# Nanobody design review: an Xre/MbcA/ParS-like antitoxin

The target is the antitoxin Xre/MbcA/ParS-like toxin-binding domain-containing protein from an unclassified Sphingopyxis.

Target sequence: MMETSSEAQSRVLSEAVARVAALWSIGDDMLGEILGIAGNRAADLRNGTFRLARPDPAFRAGQYLVRLFQELAVLIGDDRSVMAWLQTENMDLGGRPIDLVRTEGGSRELLSYVETRRHRPDSGGAK

Starting nanobody, numbered sequentially along the chain: EVKLVESGGGLVQPGGSLRLSCAASGFISSFYFMAWYRQTPGKQRDLVADILGDGNTRYGDSVKGRFTISRDNTKNTVYLQMNSLKPEDTAVYYCTAIFPDRSNPIRLYKSWGQGTQVTVSS

Structure prediction before any mutation:
């Protein structure tokens, strides 16, 4: 009955990814793009019959997605406001943030953008 | 600056219907988020319904199946059709919109209307 540390990490990450996908209304095909897996595997993740695990690149992609969710929750607040922001053209990024999350590289760029803006002291005082 | 003007509130009997409107001015964007909240005295504002720029909708559990949110992007207006009204729906209904700051798009500007009273009483 005891779960290993590695198994616990896989379970916790997979549940968090599934919850983020639900809160952001991300469908199976899009979740598959974000994680670099087939849409039917993303569906299995959502229903709990598949878990992300090392060394699969999808595990790291899932970590980026959950980290992005956490950062945006701090900066923006509620999930619908975050969804609205993700869907809105952002001139700093040259497109919609939601389109950037479709790849691991785009998710990394977006996370860097969000982290940089969180720490920028004068962002609220701009002329 | 976005301004929100609610209308359509009033007094209605149980089982009746009302249609609320919220018109947004100062922003013409199909990407912004609009929502209806309601508040009774002494309580926090509760989500009634919201709608994203892509038409995705969400409803509070107590109104699901009875209320319908919709939007008309050509008028920058969001509607709340309220059917089968109950005394528990009595509240001030607030419209809100969220949009990015023009100079720092991760910052969201949130605007609230002044509210419209809905009273469901026999």
């Amino acid at each position: 009955m005891m779960e290993t540390s590695s198994e616990a990490q896989s379970r916790v990450l997979s549940e968090a990814v599934a919850r983020v996908a639900a809160l952001w209304s991300i469908g199976d095909d899009m979740l598959g793009e974000i994680l670099g897996i087939a849409g039917n595997r993303a569906a299995d993740l959502r229903n709990g019959t598949f878990r992300l695990a090392r060394p699969d690149p999808a595990f790291r992609a899932g970590q980026y997605l959950v980290r992005l969710f956490q950062e945006l929750a701090v900066l923006i607040g509620d999930d619908r406001s975050v969804m609205a922001w993700l869907q809105t053209e952002n001139m700093d990024l040259g497109g919609r943030p939601i389109d950037l999350v479709r790849t691991e590289g785009g998710s990394r760029e977006l996370l860097s953008y969000v982290e940089t803006r969180r720490h920028r002291p004068d962002s609220g005082g701009a002329k | 600056e976005v301004k929100l003007v609610e209308s359509g509130g009033g007094l209605v009997q149980p089982g009746g219907s009302l249609r609320l409107s919220c018109a947004a001015s100062g922003f013409i964007s199909s990407f912004y988020f609009m929502a209806w909240y309601r508040q009774t005295p002494g309580k926090q504002r509760d989500l009634v319904a919201d709608i994203l720029g892509d038409g995705n909708t969400r409803y509070g559990d107590s109104v699901k199946g009875r209320f319908t949110i919709s939007r008309d992007n050509t008028k920058n207006t969001v509607y709340l059709q309220m059917n089968s009204l109950k005394p528990e729906d009595t509240a001030v209904y607030y419209c809100t919109a969220i949009f990015p700051d023009r100079s720092n798009p991760i910052r969201l500007y949130k605007s609230w209307g002044q509210g419209t009273q809905v009273t469901v009483s026999s």

All structures and binding effects described here are predicted by computation rather than measured in the laboratory.

## Step 1: F33E

The binder's Phe33, in CDR1, rests against target Arg80 and Ala84. With glutamate there, the design ranks worse, and the start remains the current lead. The variant cannot be placed reliably on the target, but a charged group is probably a poor substitute for nonpolar contact with this helix.

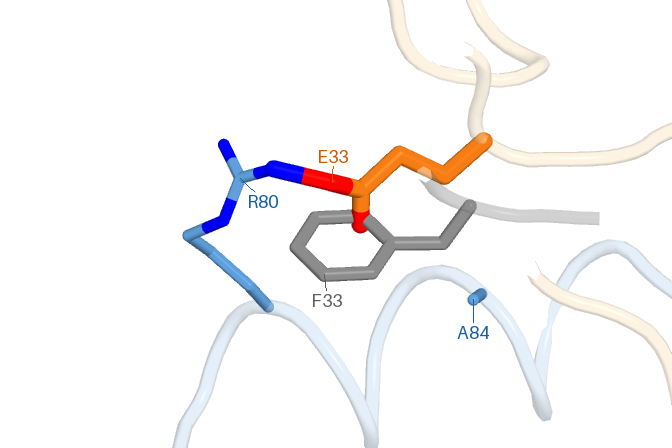
F33E beside target Arg80 and Ala84, with the old side chain gray, the new one orange and target residues blue. Here and below, any dashes link polar atoms that lie close in one sampled model; only those that persist from model to model count as bonds in the text.

## Step 2: F31N

Phe31, also in CDR1, only grazes target Gln87 and Thr88. Asparagine ranks better, and this variant becomes the current lead. Asn31 itself hardly reaches Gln87, but binder Gly53 and Asp54 gain backbone hydrogen bonds to that residue, and Asp54 settles against it. The benefit may therefore be indirect, through the seating of CDR2.

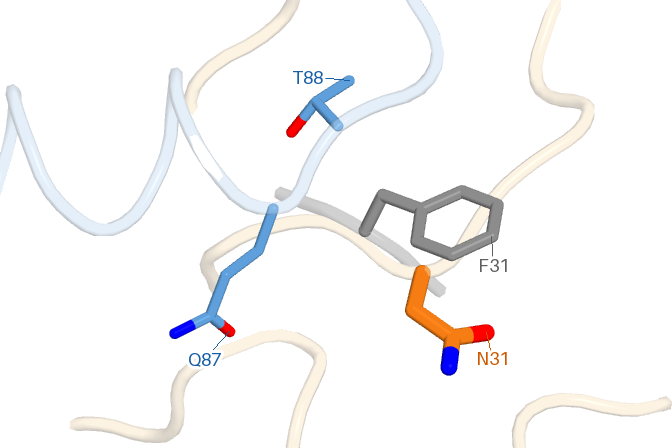
F31N with target Gln87 and Thr88.

## Step 3: G53P

In CDR2, Gly53 makes a backbone hydrogen bond to target Gln87. The modelled interaction gets much stronger with proline, which joins F31N in the current lead. Pro53 trades that bond for packing against Gln87, while binder Tyr32 gains contact with target Thr88. The ring probably both fits this surface and restrains a flexible loop.

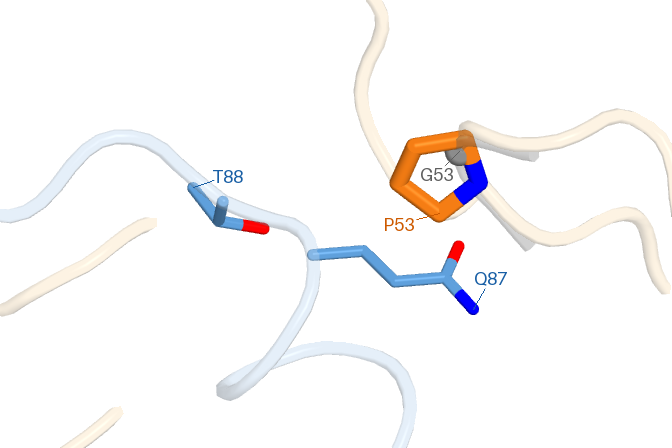
G53P with target Gln87 and Thr88.

## Step 4: R58N

Arg58 of CDR2 lies against target Arg80, although both are positively charged. Asparagine leaves the ranking about the same and is not kept. Asn58 makes little contact with Arg80, so relief from repulsion may offset the lost packing.

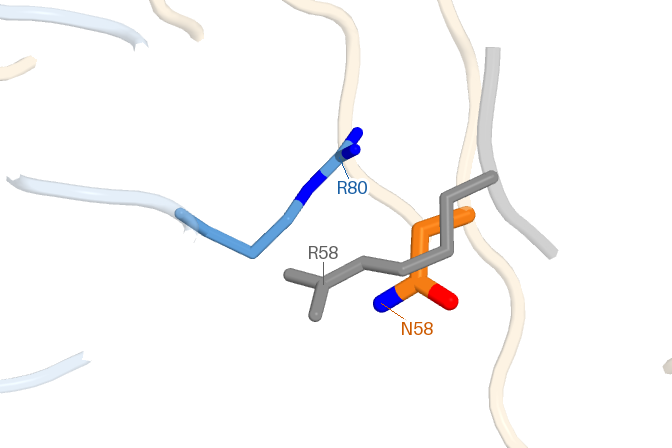
R58N beside target Arg80.

## Step 5: R58G

This mutation removes the binder's Arg58 side chain from beside target Arg80. It is expected to reduce affinity. Gly58 scarcely meets Arg80, and binder Tyr32, Phe33 and Ile106 lose their contacts with target Thr88, Arg80 and Val114, respectively. Glycine's flexibility may loosen the wider interface.

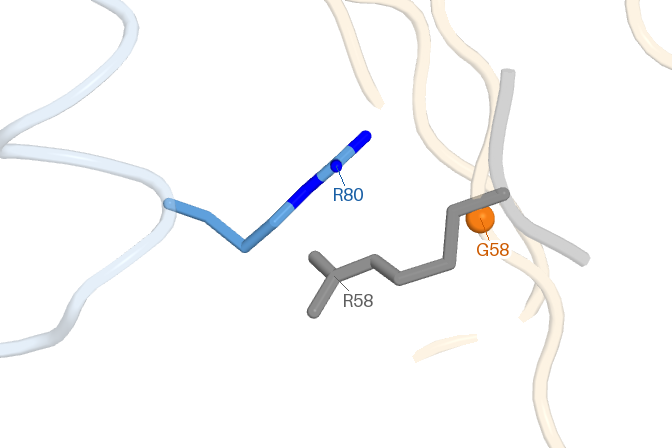
R58G beside target Arg80.

## Step 6: T57I

Thr57 in CDR2 only brushes target Arg80. With isoleucine, the modelled interaction is essentially unchanged, and the current lead stands. Ile57 is just as peripheral, which likely explains the tolerance. Binder Ile106 loses contact with target Val114 at no evident cost.

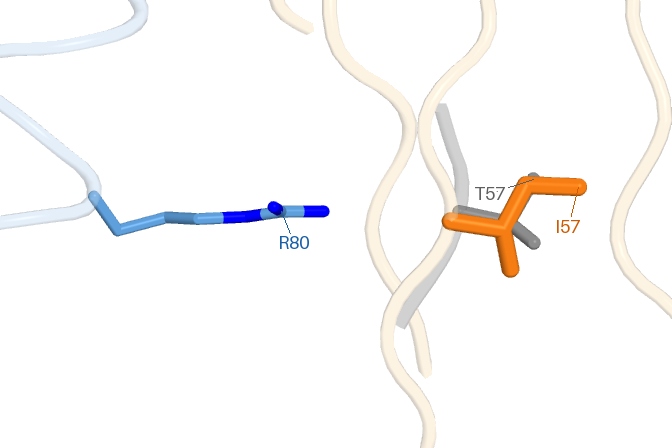
T57I near target Arg80.

## Step 7: P53L

Leucine replaces the binder's Pro53, whose ring sits against target Gln87. The design ranks far worse. Leu53 makes only glancing contact with Gln87, suggesting that nonpolar character cannot stand in for proline's compact shape and constrained backbone.

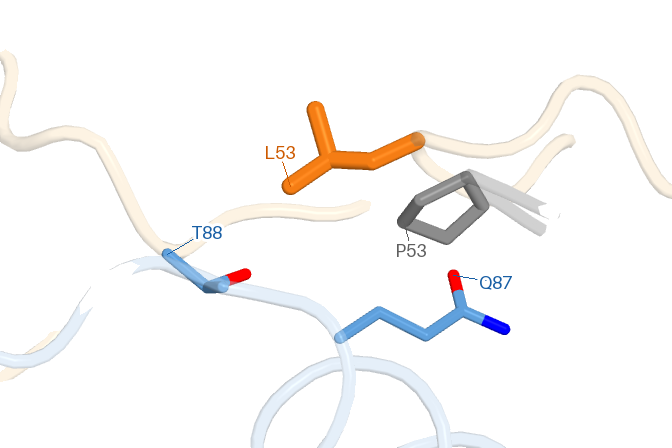
P53L with target Gln87 and Thr88.

## Step 8: L108I

In the current lead, Leu108 of CDR3 contacts target Ser81 and Trp85. Its isomer isoleucine ranks about level and is not carried forward. Ile108 meets target Ile76 and Trp85, while binder Ile98 picks up Ser81. Packing seems to be redistributed without a net gain.

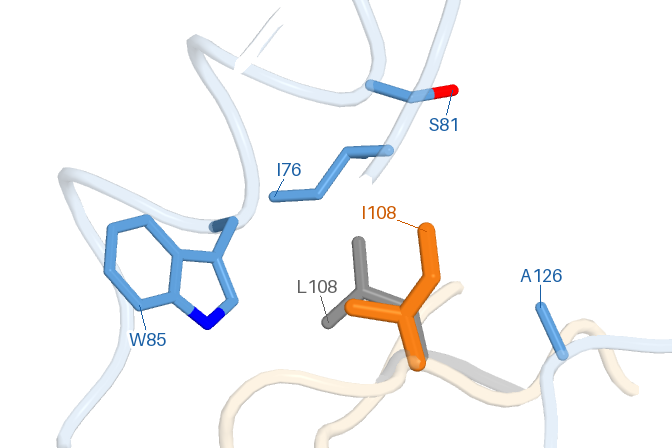
L108I among target Ile76, Ser81, Trp85 and Ala126.

## Step 9: R58M

Methionine puts an uncharged chain where binder Arg58 runs alongside target Arg80. The modelled interaction gets weaker. Met58 still lies against Arg80, but binder Phe33 loses its contact with that residue and binder Asn56 loses its backbone hydrogen bond to it. Those losses may outweigh the removal of repulsion.

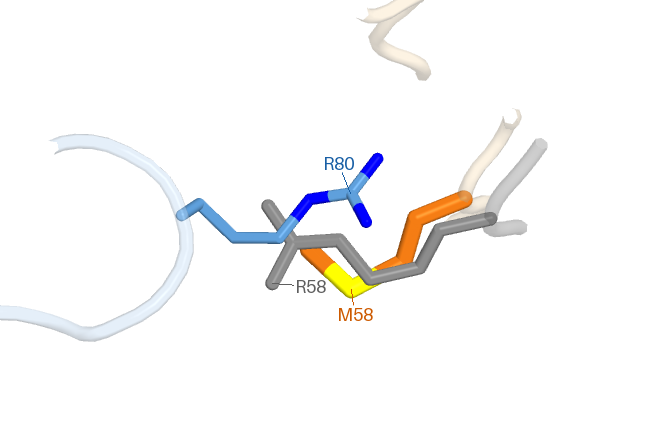
R58M beside target Arg80.

## Step 10: T57E

Binder Thr57, on the fringe of target Arg80, becomes glutamate. Predicted affinity stays about the same, and threonine is retained. Glu57 forms no salt bridge and remains marginal, probably because it is poorly placed to pair with Arg80. Binder Ile106 again slips away from target Val114.

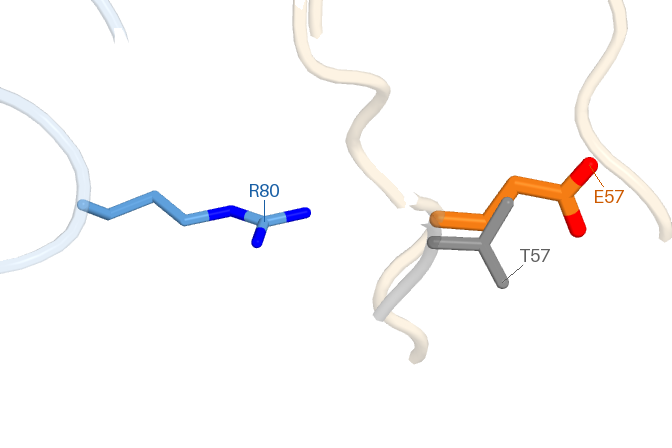
T57E near target Arg80.

## Step 11: P53H

Histidine takes the place of binder Pro53, which nestles against target Gln87. This mutation is expected to reduce affinity sharply. His53 hardly engages Gln87, and binder Asp54 loses its backbone hydrogen bond there. As with leucine, the likely cause is a larger side chain combined with a less restrained loop.

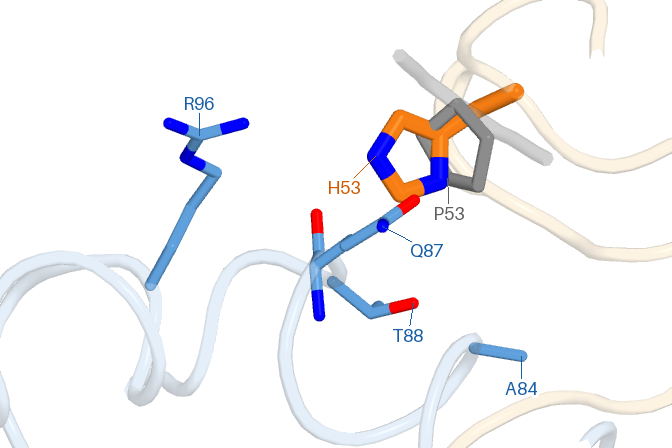
P53H with target Ala84, Gln87, Thr88 and Arg96.

## Step 12: D50E

Asp50 in CDR2 forms a salt bridge with target Arg80. Glutamate, with the same charge and one more methylene, ranks far worse. No dependable bound arrangement emerges, so the new contacts are unknown. A reasonable inference is that the salt bridge needs aspartate's shorter reach.

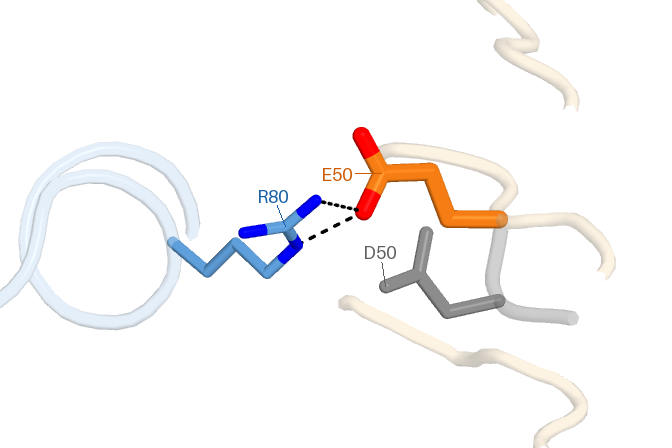
D50E beside target Arg80.

## Step 13: Y32N

Tyr32 of CDR1 leans on target Thr88. Changing it to asparagine makes little difference to the ranking, and the current lead keeps tyrosine. Asn32 only skims Thr88, and binder Ile106 loses touch with target Val114. Neither contact appears to contribute much.

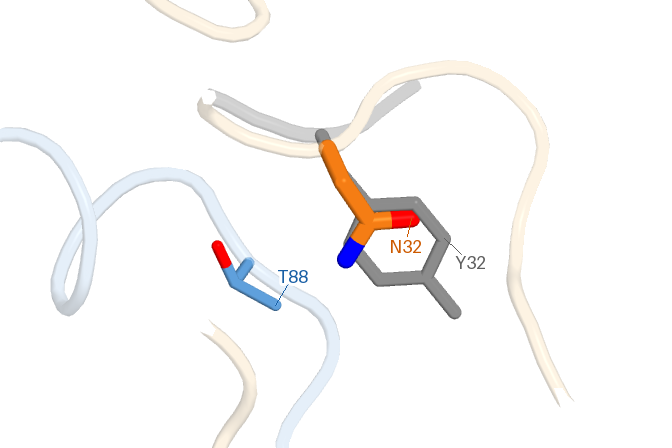
Y32N beside target Thr88.

## Step 14: L52Y

Leu52 in CDR2 fits against target Arg80, Met83 and Ala84. Tyrosine weakens the modelled interaction. Tyr52 contacts target Met83 and Gln87, and binder Ile98 now reaches Ala84, but Arg80 loses its hydrogen bonds with binder Asn56 and its packing with binder Arg58. The larger ring probably disturbs the fit around Arg80.

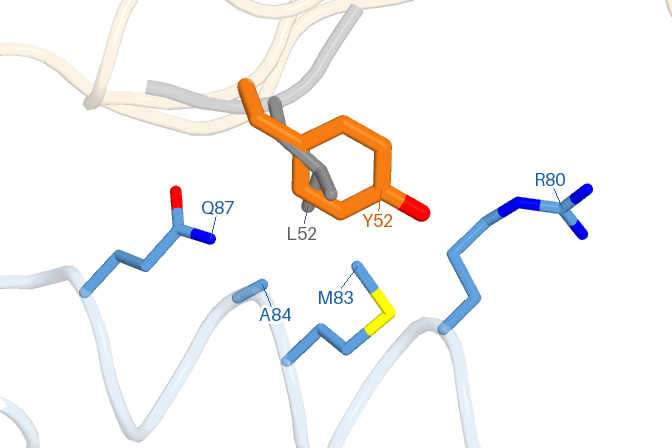
L52Y among target Arg80, Met83, Ala84 and Gln87.

## Step 15: R58Y

An aromatic ring replaces the flexible chain of binder Arg58, next to target Arg80. The variant ranks far worse. Tyr58 has little contact with Arg80, and binder Asn56 loses its backbone hydrogen bond there. Binder Tyr32 and Ile106 also part from target Thr88 and Val114, respectively, suggesting that the rigid ring shifts the binder's seating.

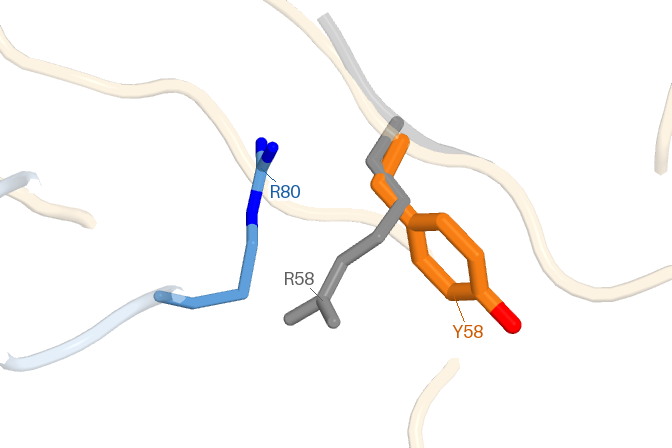
R58Y beside target Arg80.

## Step 16: L52F

Binder Leu52, touching target Arg80, Met83 and Ala84, becomes phenylalanine. Affinity is expected to fall. Phe52 keeps Met83 and Ala84 and exchanges Arg80 for target Gln87. Binder Asp54 loses a hydrogen bond to Gln87, and binder Asn56 loses its bonds to Arg80. Since tyrosine behaves similarly, aromatic bulk is the likely problem.

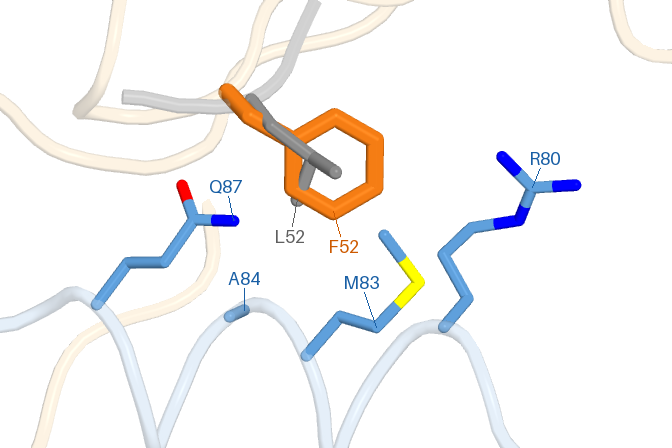
L52F among target Arg80, Met83, Ala84 and Gln87.

## Step 17: F33M

Methionine replaces binder Phe33 against target Arg80 and Ala84. The mutation is expected to enhance affinity and enters the current lead. Met33 keeps both partners, while binder Ile106 loses contact with target Tyr113 and Val114. These contacts do not explain the gain, though a flexible nonpolar chain may suit the helix better than a rigid ring or a charged glutamate.

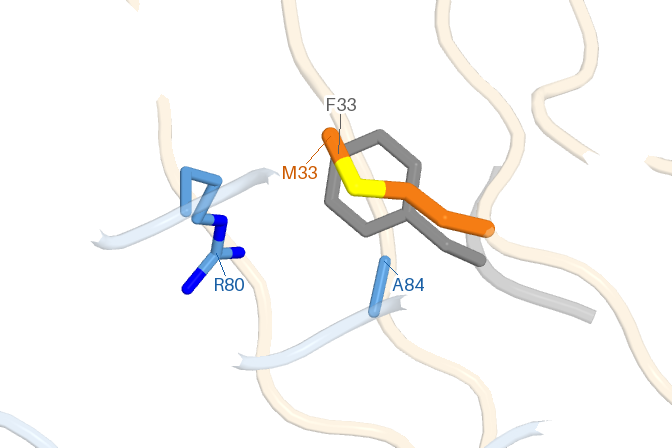
F33M beside target Arg80 and Ala84.

## The best-ranked design

The best design of the series is F31N+F33M+G53P. It ranks far better than the start, and its interface is predicted with confidence.

Final sequence: EVKLVESGGGLVQPGGSLRLSCAASGFISSNYMMAWYRQTPGKQRDLVADILPDGNTRYGDSVKGRFTISRDNTKNTVYLQMNSLKPEDTAVYYCTAIFPDRSNPIRLYKSWGQGTQVTVSS

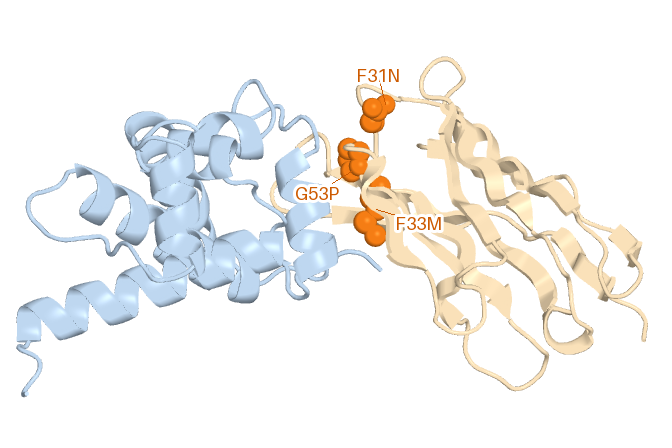
The final complex, with the target pale blue, the binder pale orange and the side chains that differ from the start as orange spheres.

## What this target wants from a binder

The predictions favor a close fit around target Arg80 and the neighboring Met83 and Ala84. On the binder, that means aspartate at 50 for the salt bridge, Asn56 for hydrogen bonds, leucine at 52 and a nonpolar residue at 33, preferably methionine. Binder Arg58 is acceptable despite its like charge, and of the replacements tried only asparagine matches it.

At target Gln87, the predictions strongly favor proline at binder position 53, with Asp54 supplying hydrogen bonds beside it. Asparagine is preferred to phenylalanine at binder position 31, although it makes little contact itself.

In CDR3, Pro105, Ile106 and Leu108 gather nonpolar side chains around target Trp85, and Pro105 adds a backbone hydrogen bond. Only position 108 is varied here, and it accepts isoleucine. The roles of the other two, like those of binder Asp54 and Asn56, rest on modelled contacts alone.

Binder positions 32 and 57 tolerate the mutations tried without benefit. The predictions argue against glutamate at 33 or 50, aromatic rings at 52, leucine or histidine at 53, and glycine, methionine or tyrosine at 58. Above all, they favor side chains that leave CDR2 seated against target Arg80 and Gln87.